A Nanobody Against Desulfoferrodoxin

How does a binder hold on to a surface that is mostly polar? Charged side chains and exposed backbone are already well served by water, so a binder has to replace those hydrogen bonds with well-placed ones of its own while covering what nonpolar surface it can. That is the problem posed by this site on desulfoferrodoxin from Sporomusaceae. Every structure and binding outcome here comes from a model, and none from a measurement.

The target sequence: MNFYQCEDCGNIAGLITDNGGKLTCCDKQMAKLEANVMEGSKEKHIPVAVKEDDMLKVSVGASPHKMLPEHYTYWVAVTTEDRDEFVYLKPGMVPEATFPYLGKGTVYAYCNVHGLWKSEI

The starting nanobody: QVQLVESGGGLVRPGGSLRLSCAASGSISSNYIMGWYRQAPGKQRELVARIITESDIEYADSVKGRFTISRDNAKNAVYLQMNSLKPEDTAVYYCNARRTSGTVGTYWGQGTQVTVSS

This is the structural model for those sequences.
Amino acid sequence: MNFYQCEDCGNIAGLITDNGGKLTCCDKQMAKLEANVMEGSKEKHIPVAVKEDDMLKVSVGASPHKMLPEHYTYWVAVTTEDRDEFVYLKPGMVPEATFPYLGKGTVYAYCNVHGLWKSEI
Amino acid sequence: QVQLVESGGGLVRPGGSLRLSCAASGSISSNYIMGWYRQAPGKQRELVARIITESDIEYADSVKGRFTISRDNAKNAVYLQMNSLKPEDTAVYYCNARRTSGTVGTYWGQGTQVTVSS
């Protein structure tokens, strides 16, 4: 799944069907979010997914990410061939999420300071 | 539109100190995360320090304990105090500003050269 962000307001859009058209927000073309490119601790940002029975348990990351009002993981997503699921986090929560295990896919985590991070499952 | 101008670079001997300044045009007050990056010849640009809030500051491991980032919102400025300088700190230092509303929409200064040499 491709994600885009507005430079002015910070809205994030995920394209369900992406035909390469231009997305605009606040009268500007939205910028594509590139995963795993921003400077920051990979240990705290790259999501770690572990299959347990029929569930996928995701931690952000191998060392727990900050969950402060001004600096936290906003959401975690799992995208597979058949289904995309999002878990939204709040400051003070444990930086973890649980999903049904549905096979091969991508896990994303978004931090408001360090951007988009991903790993494969 | 934001323009950033760095100053305070120069030649200094190992163990010396420098204070870099970044003056911003336009309003970059508390709505921006400010930072310093550096790039040595033939190397990738790397984060040196980032100030998210007064209590949420990030340093590269290589500069912890030697460098201090600060900001003065009244002067619309960001500073990098560099102490105990080493030859490995030789680089072009860039000021960076990014809106707190997201992780895109960044602004870069032109850079200031810091050279640490005998």

Numbering runs sequentially along each chain, with no antibody scheme. The binder's CDR1 touches the target's V113, its CDR2 meets the target's K66, E70, H71 and H114, and its CDR3 reaches the target's Q5, E7, D8 and N112. Each round mutates the running best, initially this design.

We begin with G105V in CDR3, where the glycine grazes the target's E7. The variant is predicted to leave the binder less able to bind. No reliable pose emerges; perhaps the loop needs glycine's flexibility or small size.

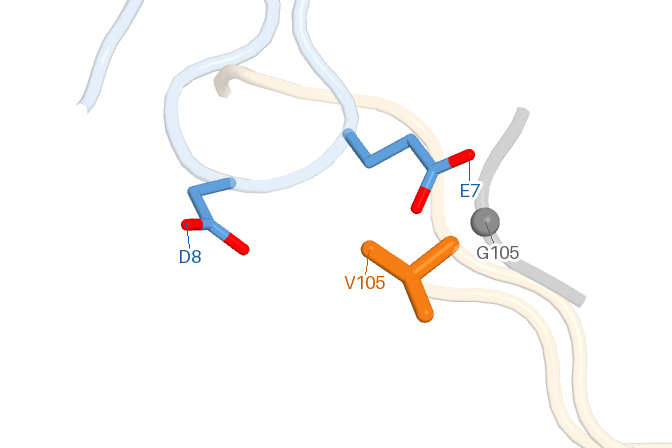
G105V on the earlier pose near the target's E7 and D8, with the old side chain gray, the new one orange and target residues blue. In every panel, a dashed line is a polar contact in that particular model; the description keeps to bonds found in a majority of the models.

Round two pairs T53A in CDR2, where threonine rests on the target's E70, with G102N in CDR3, where glycine brushes the target's Q5, Y110 and N112. Predicted affinity improves, and this becomes the running best. The alanine still meets E70, while the asparagine hydrogen-bonds to the backbone of the target's C6 and E7 and packs against its G10. An amide suits exposed backbone, though we cannot divide the credit between the mutations.

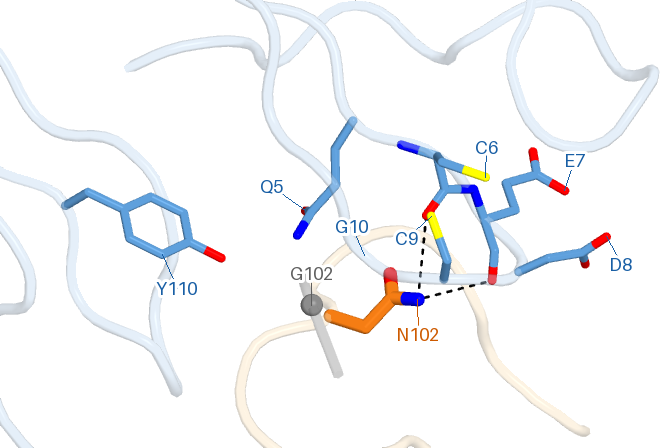
G102N beside the target's Q5 through G10 and Y110.

Next is R98Y in CDR3, where arginine hydrogen-bonds to the backbone of the target's V113. The computed advantage goes to the variant, which we carry forward. Tyrosine keeps that bond and also packs against the target's M38, so the likely benefit is a ring that covers nonpolar surface without giving up a polar anchor. The binder's R50 trades a salt bridge with the target's E39 for hydrogen bonds to that residue's backbone and the target's H114, while the binder's T103 loses its bonds to the target's Q5.

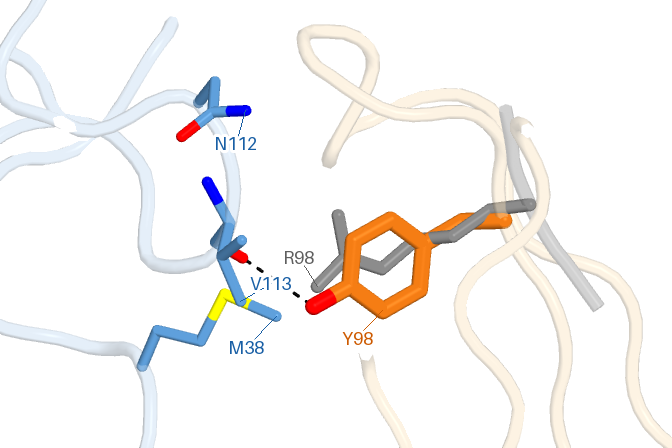
R98Y with the target's M38, N112 and V113.

Round four combines D56E and G105K. The CDR2 aspartate forms a salt bridge with the target's K66 and a hydrogen bond with its H71; the glycine skims its E7. Following these mutations, predicted binding is reduced. Glutamate keeps both bonds and lysine packs against E7, but the binder's R50, T100 and S101 lose hydrogen bonds to the target's H114, N112 and Y110, respectively. The longer side chains may unsettle the surrounding network.

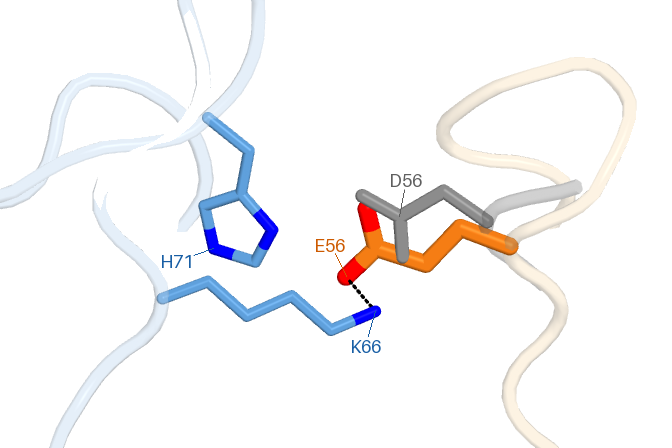
D56E with the target's K66 and H71.

Now take Y32W in CDR1, where tyrosine has no lasting contact with the target. Versus the running best, it is predicted to bind about equally well, and it is not kept. Tryptophan makes no steady contact either, which probably explains the tie.

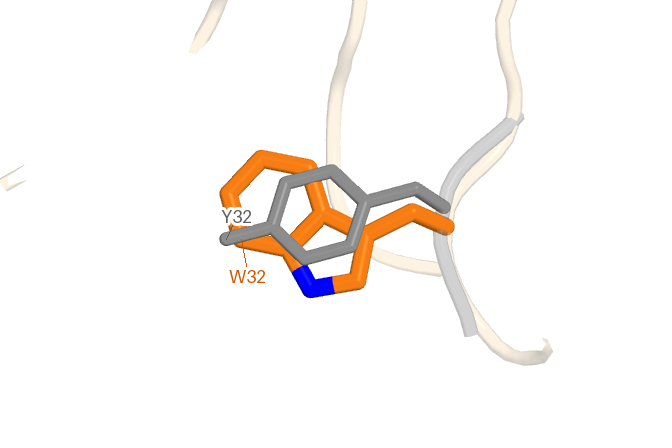
Y32W, with no target residue close enough to draw.

Round six tests E58Y in CDR2, whose glutamate lies against the target's H114 and hydrogen-bonds to it. In the model, this hurts binding badly. There is no dependable pose, and a bulky neutral ring is plausibly a poor substitute for a carboxylate beside that histidine.

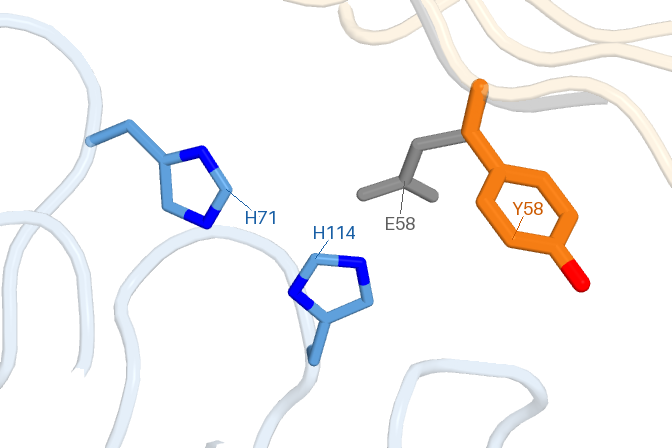
E58Y on the earlier pose, near the target's H71 and H114.

Then come D56Q and Y98I, replacing the aspartate that holds the target's K66 and H71 and the tyrosine that meets its M38 and V113. The variant is expected to be far less able to bind. It finds no convincing pose. Glutamine has no charge and isoleucine no hydrogen-bonding side chain, so either could be responsible.

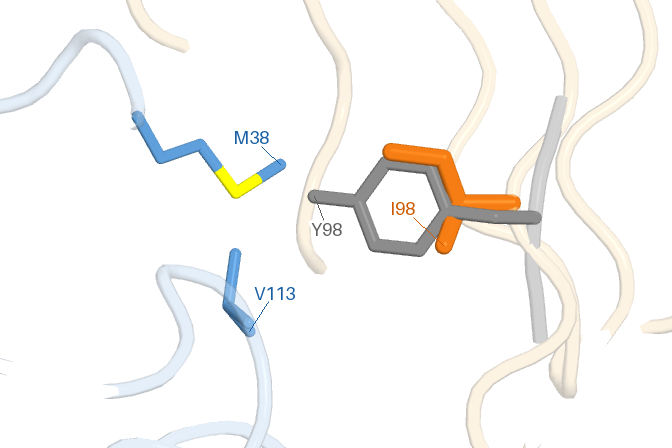
Y98I on the earlier pose, near the target's M38 and V113.

Round eight joins I33L in CDR1, where isoleucine packs against the target's V113, with A53Y, where alanine just reaches its E70. Predicted affinity is greatly diminished. Leucine touches the target's M38 and V113, and tyrosine lies on E70, but the binder shifts. Its framework Y37 and R45 engage the target's E39, while its L47, I52 and D56 lose packing. The new shapes apparently displace the binder, and fresh contacts do not make up for it.

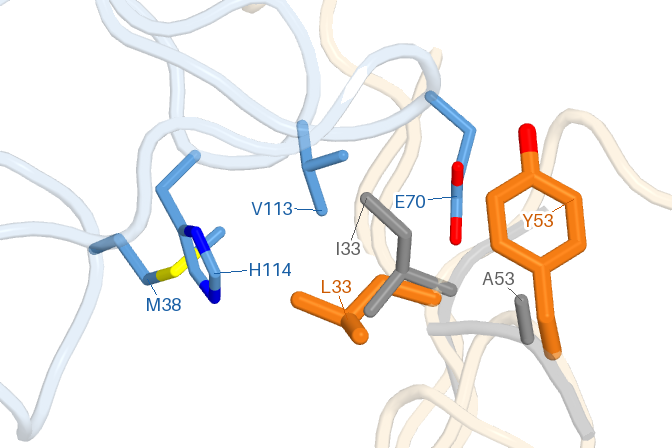
I33L and A53Y near the target's M38, E70, V113 and H114, with the old binder laid onto the new pose.

We turn to Y98D with S101T. The tyrosine contacts the target's M38 and V113. The CDR3 serine hydrogen-bonds to the target's Y110, packs against its Y74 and N112, and uses its own backbone to bond to the target's Q5 and N112. The predicted advantage lies heavily with the running best. No pose is trustworthy; a short acid may be unable to replace the ring, and threonine may crowd the serine's site.

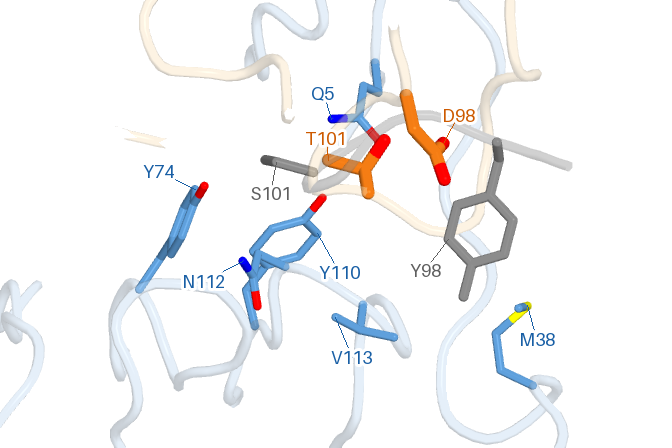
Y98D and S101T with the target's Q5, M38, Y74, Y110, N112 and V113.

Round ten brings R50L, at the CDR2 arginine bonded to the target's E39 and H114, and T103Y, at the CDR3 threonine resting on its M38. Following these, modelled binding is sharply reduced. Without a settled pose, we can only suspect the lost hydrogen bonds, the added bulk, or both.

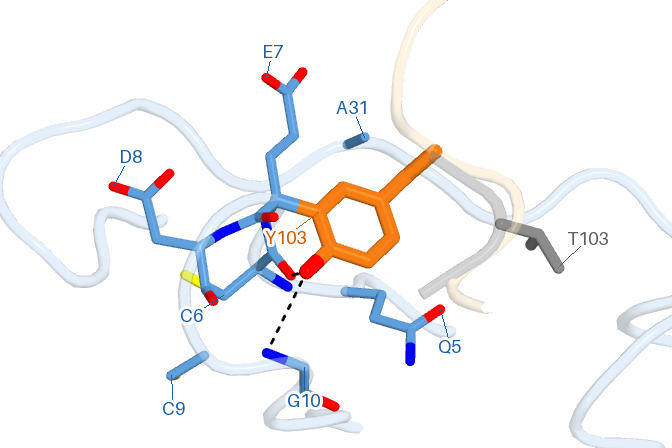
T103Y near the target's Q5 through G10 and A31.

Next, Y98R accompanies S101T, again replacing the ring on the target's M38 and the serine bonded to its Y110. Versus the running best, the variant is predicted to bind worse. Arginine bonds to the backbone of the target's N112 and V113 but misses M38, and threonine retains only the backbone bond to the target's Q5. Undoing the earlier R98Y could account for the loss, though the lost serine contacts may matter too.

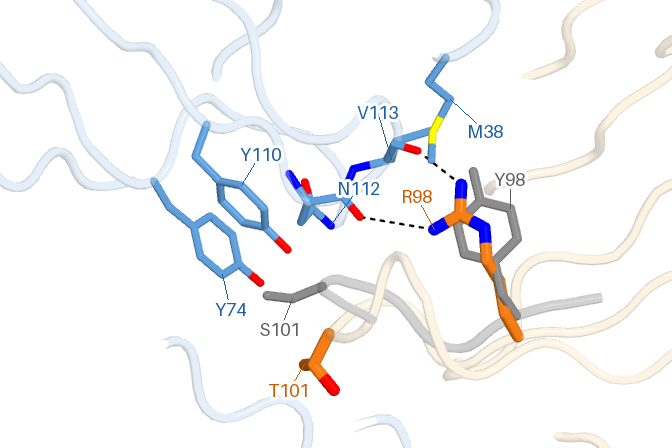
Y98R and S101T with the target's M38, Y74, Y110, N112 and V113.

Round twelve tests I52V in CDR2, where isoleucine packs against the target's H71 and V113. By prediction, it neither helps nor hurts appreciably, and the running best stays. Valine keeps V113, and the binder's D56 takes over packing against H71, so the extra carbon seems dispensable.

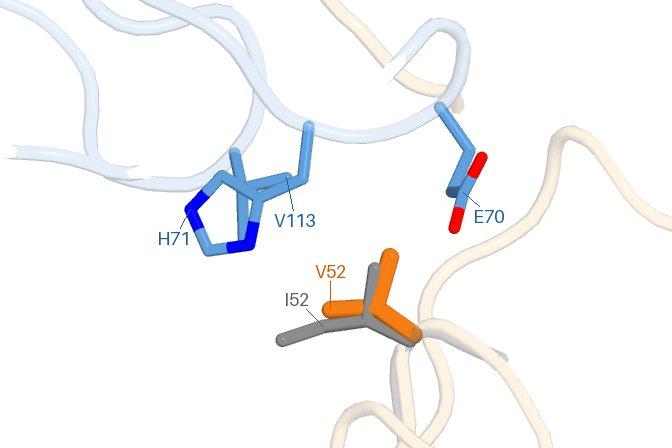
I52V with the target's E70, H71 and V113.

Consider S101I with G105H, changing the serine that meets the target's Y74, Y110 and N112 and the glycine near its E7. This variant is expected to be much less able to bind. No credible pose appears. Both mutations enlarge small residues, and isoleucine also removes the hydroxyl that likely anchors the loop.

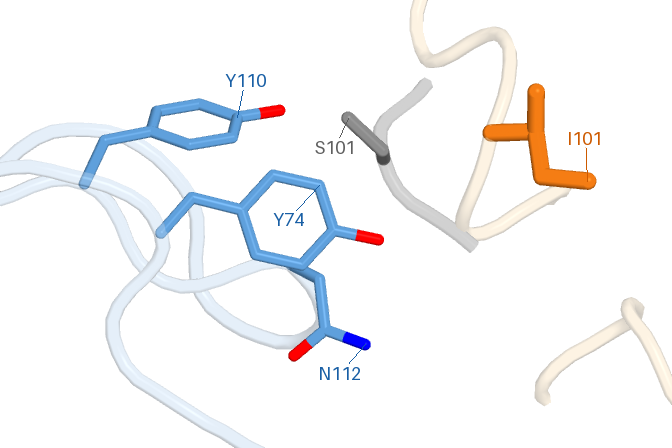
S101I on the earlier pose, near the target's Y74, Y110 and N112.

Round fourteen pairs I52T, at the isoleucine against the target's H71 and V113, with R99K, at a CDR3 arginine bonded to the backbone of its D8. Computed affinity is severely diminished, and no pose is reliable. Threonine may bring unwelcome polarity to a nonpolar contact, or lysine may fail to reproduce arginine's bond.

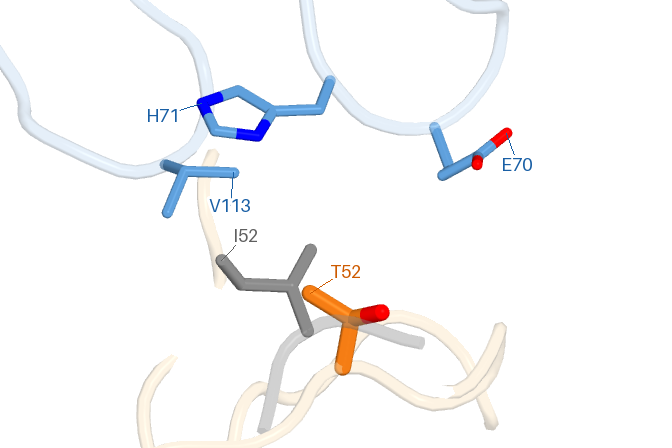
I52T on the earlier pose, near the target's E70, H71 and V113.

Now we have I52V, A53T and T103V. The old residues touch, respectively, the target's H71 and V113, the edge of its E70, and its M38. The predicted advantage goes to the variant, our new running best. The binder's V52 meets the target's E70 and V113, and the restored T53 packs on E70. The binder's V103 covers the target's M38 and G115 and makes a backbone hydrogen bond to its Q5, while the binder's R50 replaces Y98 against M38. A nonpolar valine plausibly suits methionine better than threonine does, but nothing isolates that mutation.

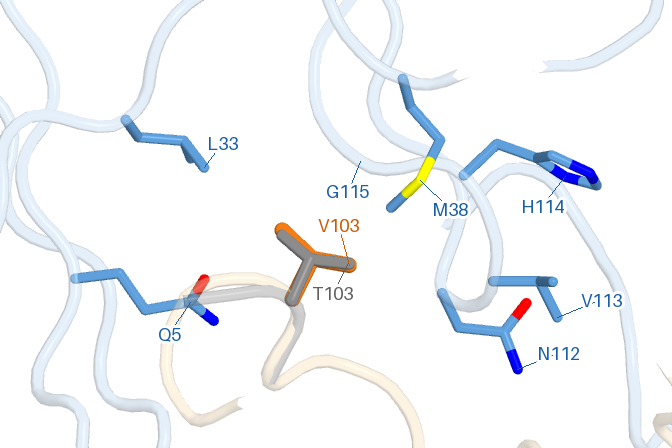
T103V with the target's Q5, L33, M38 and N112 through G115.

Round sixteen combines D56G, Y98F and G105H, at residues that bond to the target's K66 and H71, bond to its V113, and graze its E7. Following these mutations, predicted binding is greatly reduced. No pose is secure, and the missing carboxylate, missing hydroxyl and enlarged glycine are all suspects.

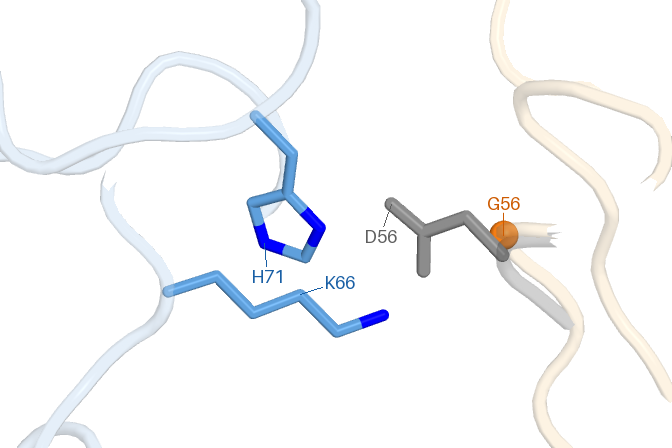
D56G on the earlier pose, near the target's K66 and H71.

Next are V52T, S55D and E58Y, all in CDR2. The valine touches the target's E70 and V113, the serine brushes its K66, and the glutamate bonds to its H114. Versus the running best, the variant is predicted to bind far worse. It has no dependable pose. E58Y was damaging alone, so we learn little about its companions.

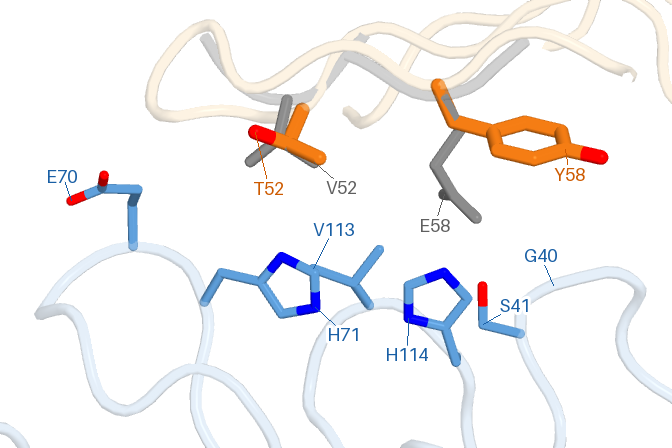
V52T and E58Y on the earlier pose, near the target's G40, S41, E70, H71, V113 and H114.

Round eighteen tests D56N, at the aspartate paired with the target's K66, and V104T, at a CDR3 valine packed against its Q5, E7 and A31. In the model, these hurt binding severely, leaving no convincing pose. Both roughly preserve shape, which points to lost charge or added polarity.

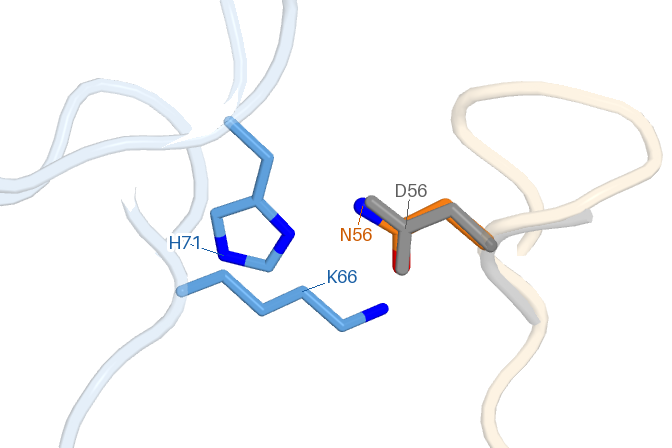
D56N on the earlier pose, near the target's K66 and H71.

Then we try I33L with Y98H, at two residues that both pack against the target's V113, the tyrosine also bonding to its backbone. The variant is expected to be far less able to bind. No pose is reliable; altered branching or a shorter ring may spoil the fit around V113.

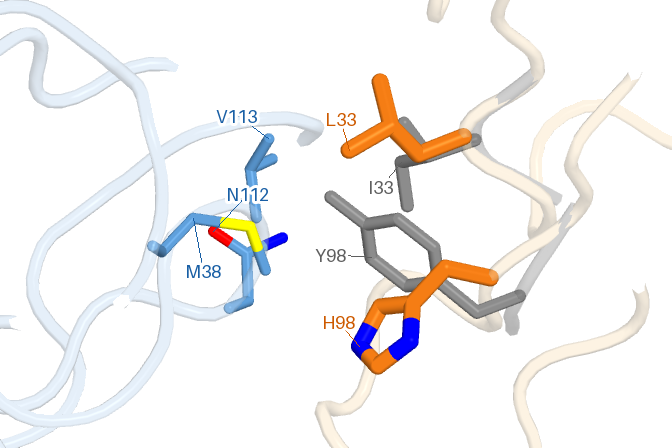
I33L and Y98H near the target's M38, N112 and V113, on the earlier pose.

The best design overall comes from round fifteen and carries I52V, R98Y, G102N and T103V. It is predicted to bind far better than the start, with a confidently modelled interface.

Its sequence: QVQLVESGGGLVRPGGSLRLSCAASGSISSNYIMGWYRQAPGKQRELVARIVTESDIEYADSVKGRFTISRDNAKNAVYLQMNSLKPEDTAVYYCNAYRTSNVVGTYWGQGTQVTVSS

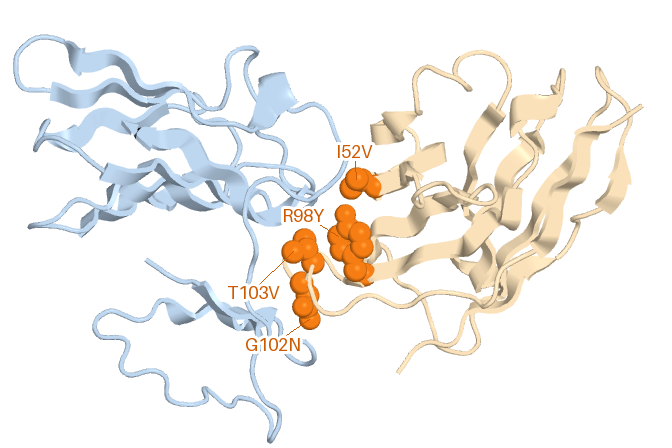
The final complex, target pale blue and binder pale orange, with side chains that differ from the start as orange spheres.

So what does this target want? The predictions favor compact nonpolar side chains around its V113 and M38, supplied by the binder's I33, V52 or I52, and V103, with the binder's Y98 adding a ring and a hydrogen bond. Around these they favor precise polar partners: D56 for the target's K66 and H71, R50 and E58 for its H114, S101 for its Y110, and N102 for its backbone near E7. The binder's V104 completes the packing against the target's Q5 and A31.

The predictions argue against replacing the binder's E58 with a ring or enlarging its G105. More tentatively, since these mutations came in combinations, they argue against neutralizing position 56, adding bulk at 53, 101 or 103, and making 52 or 104 polar.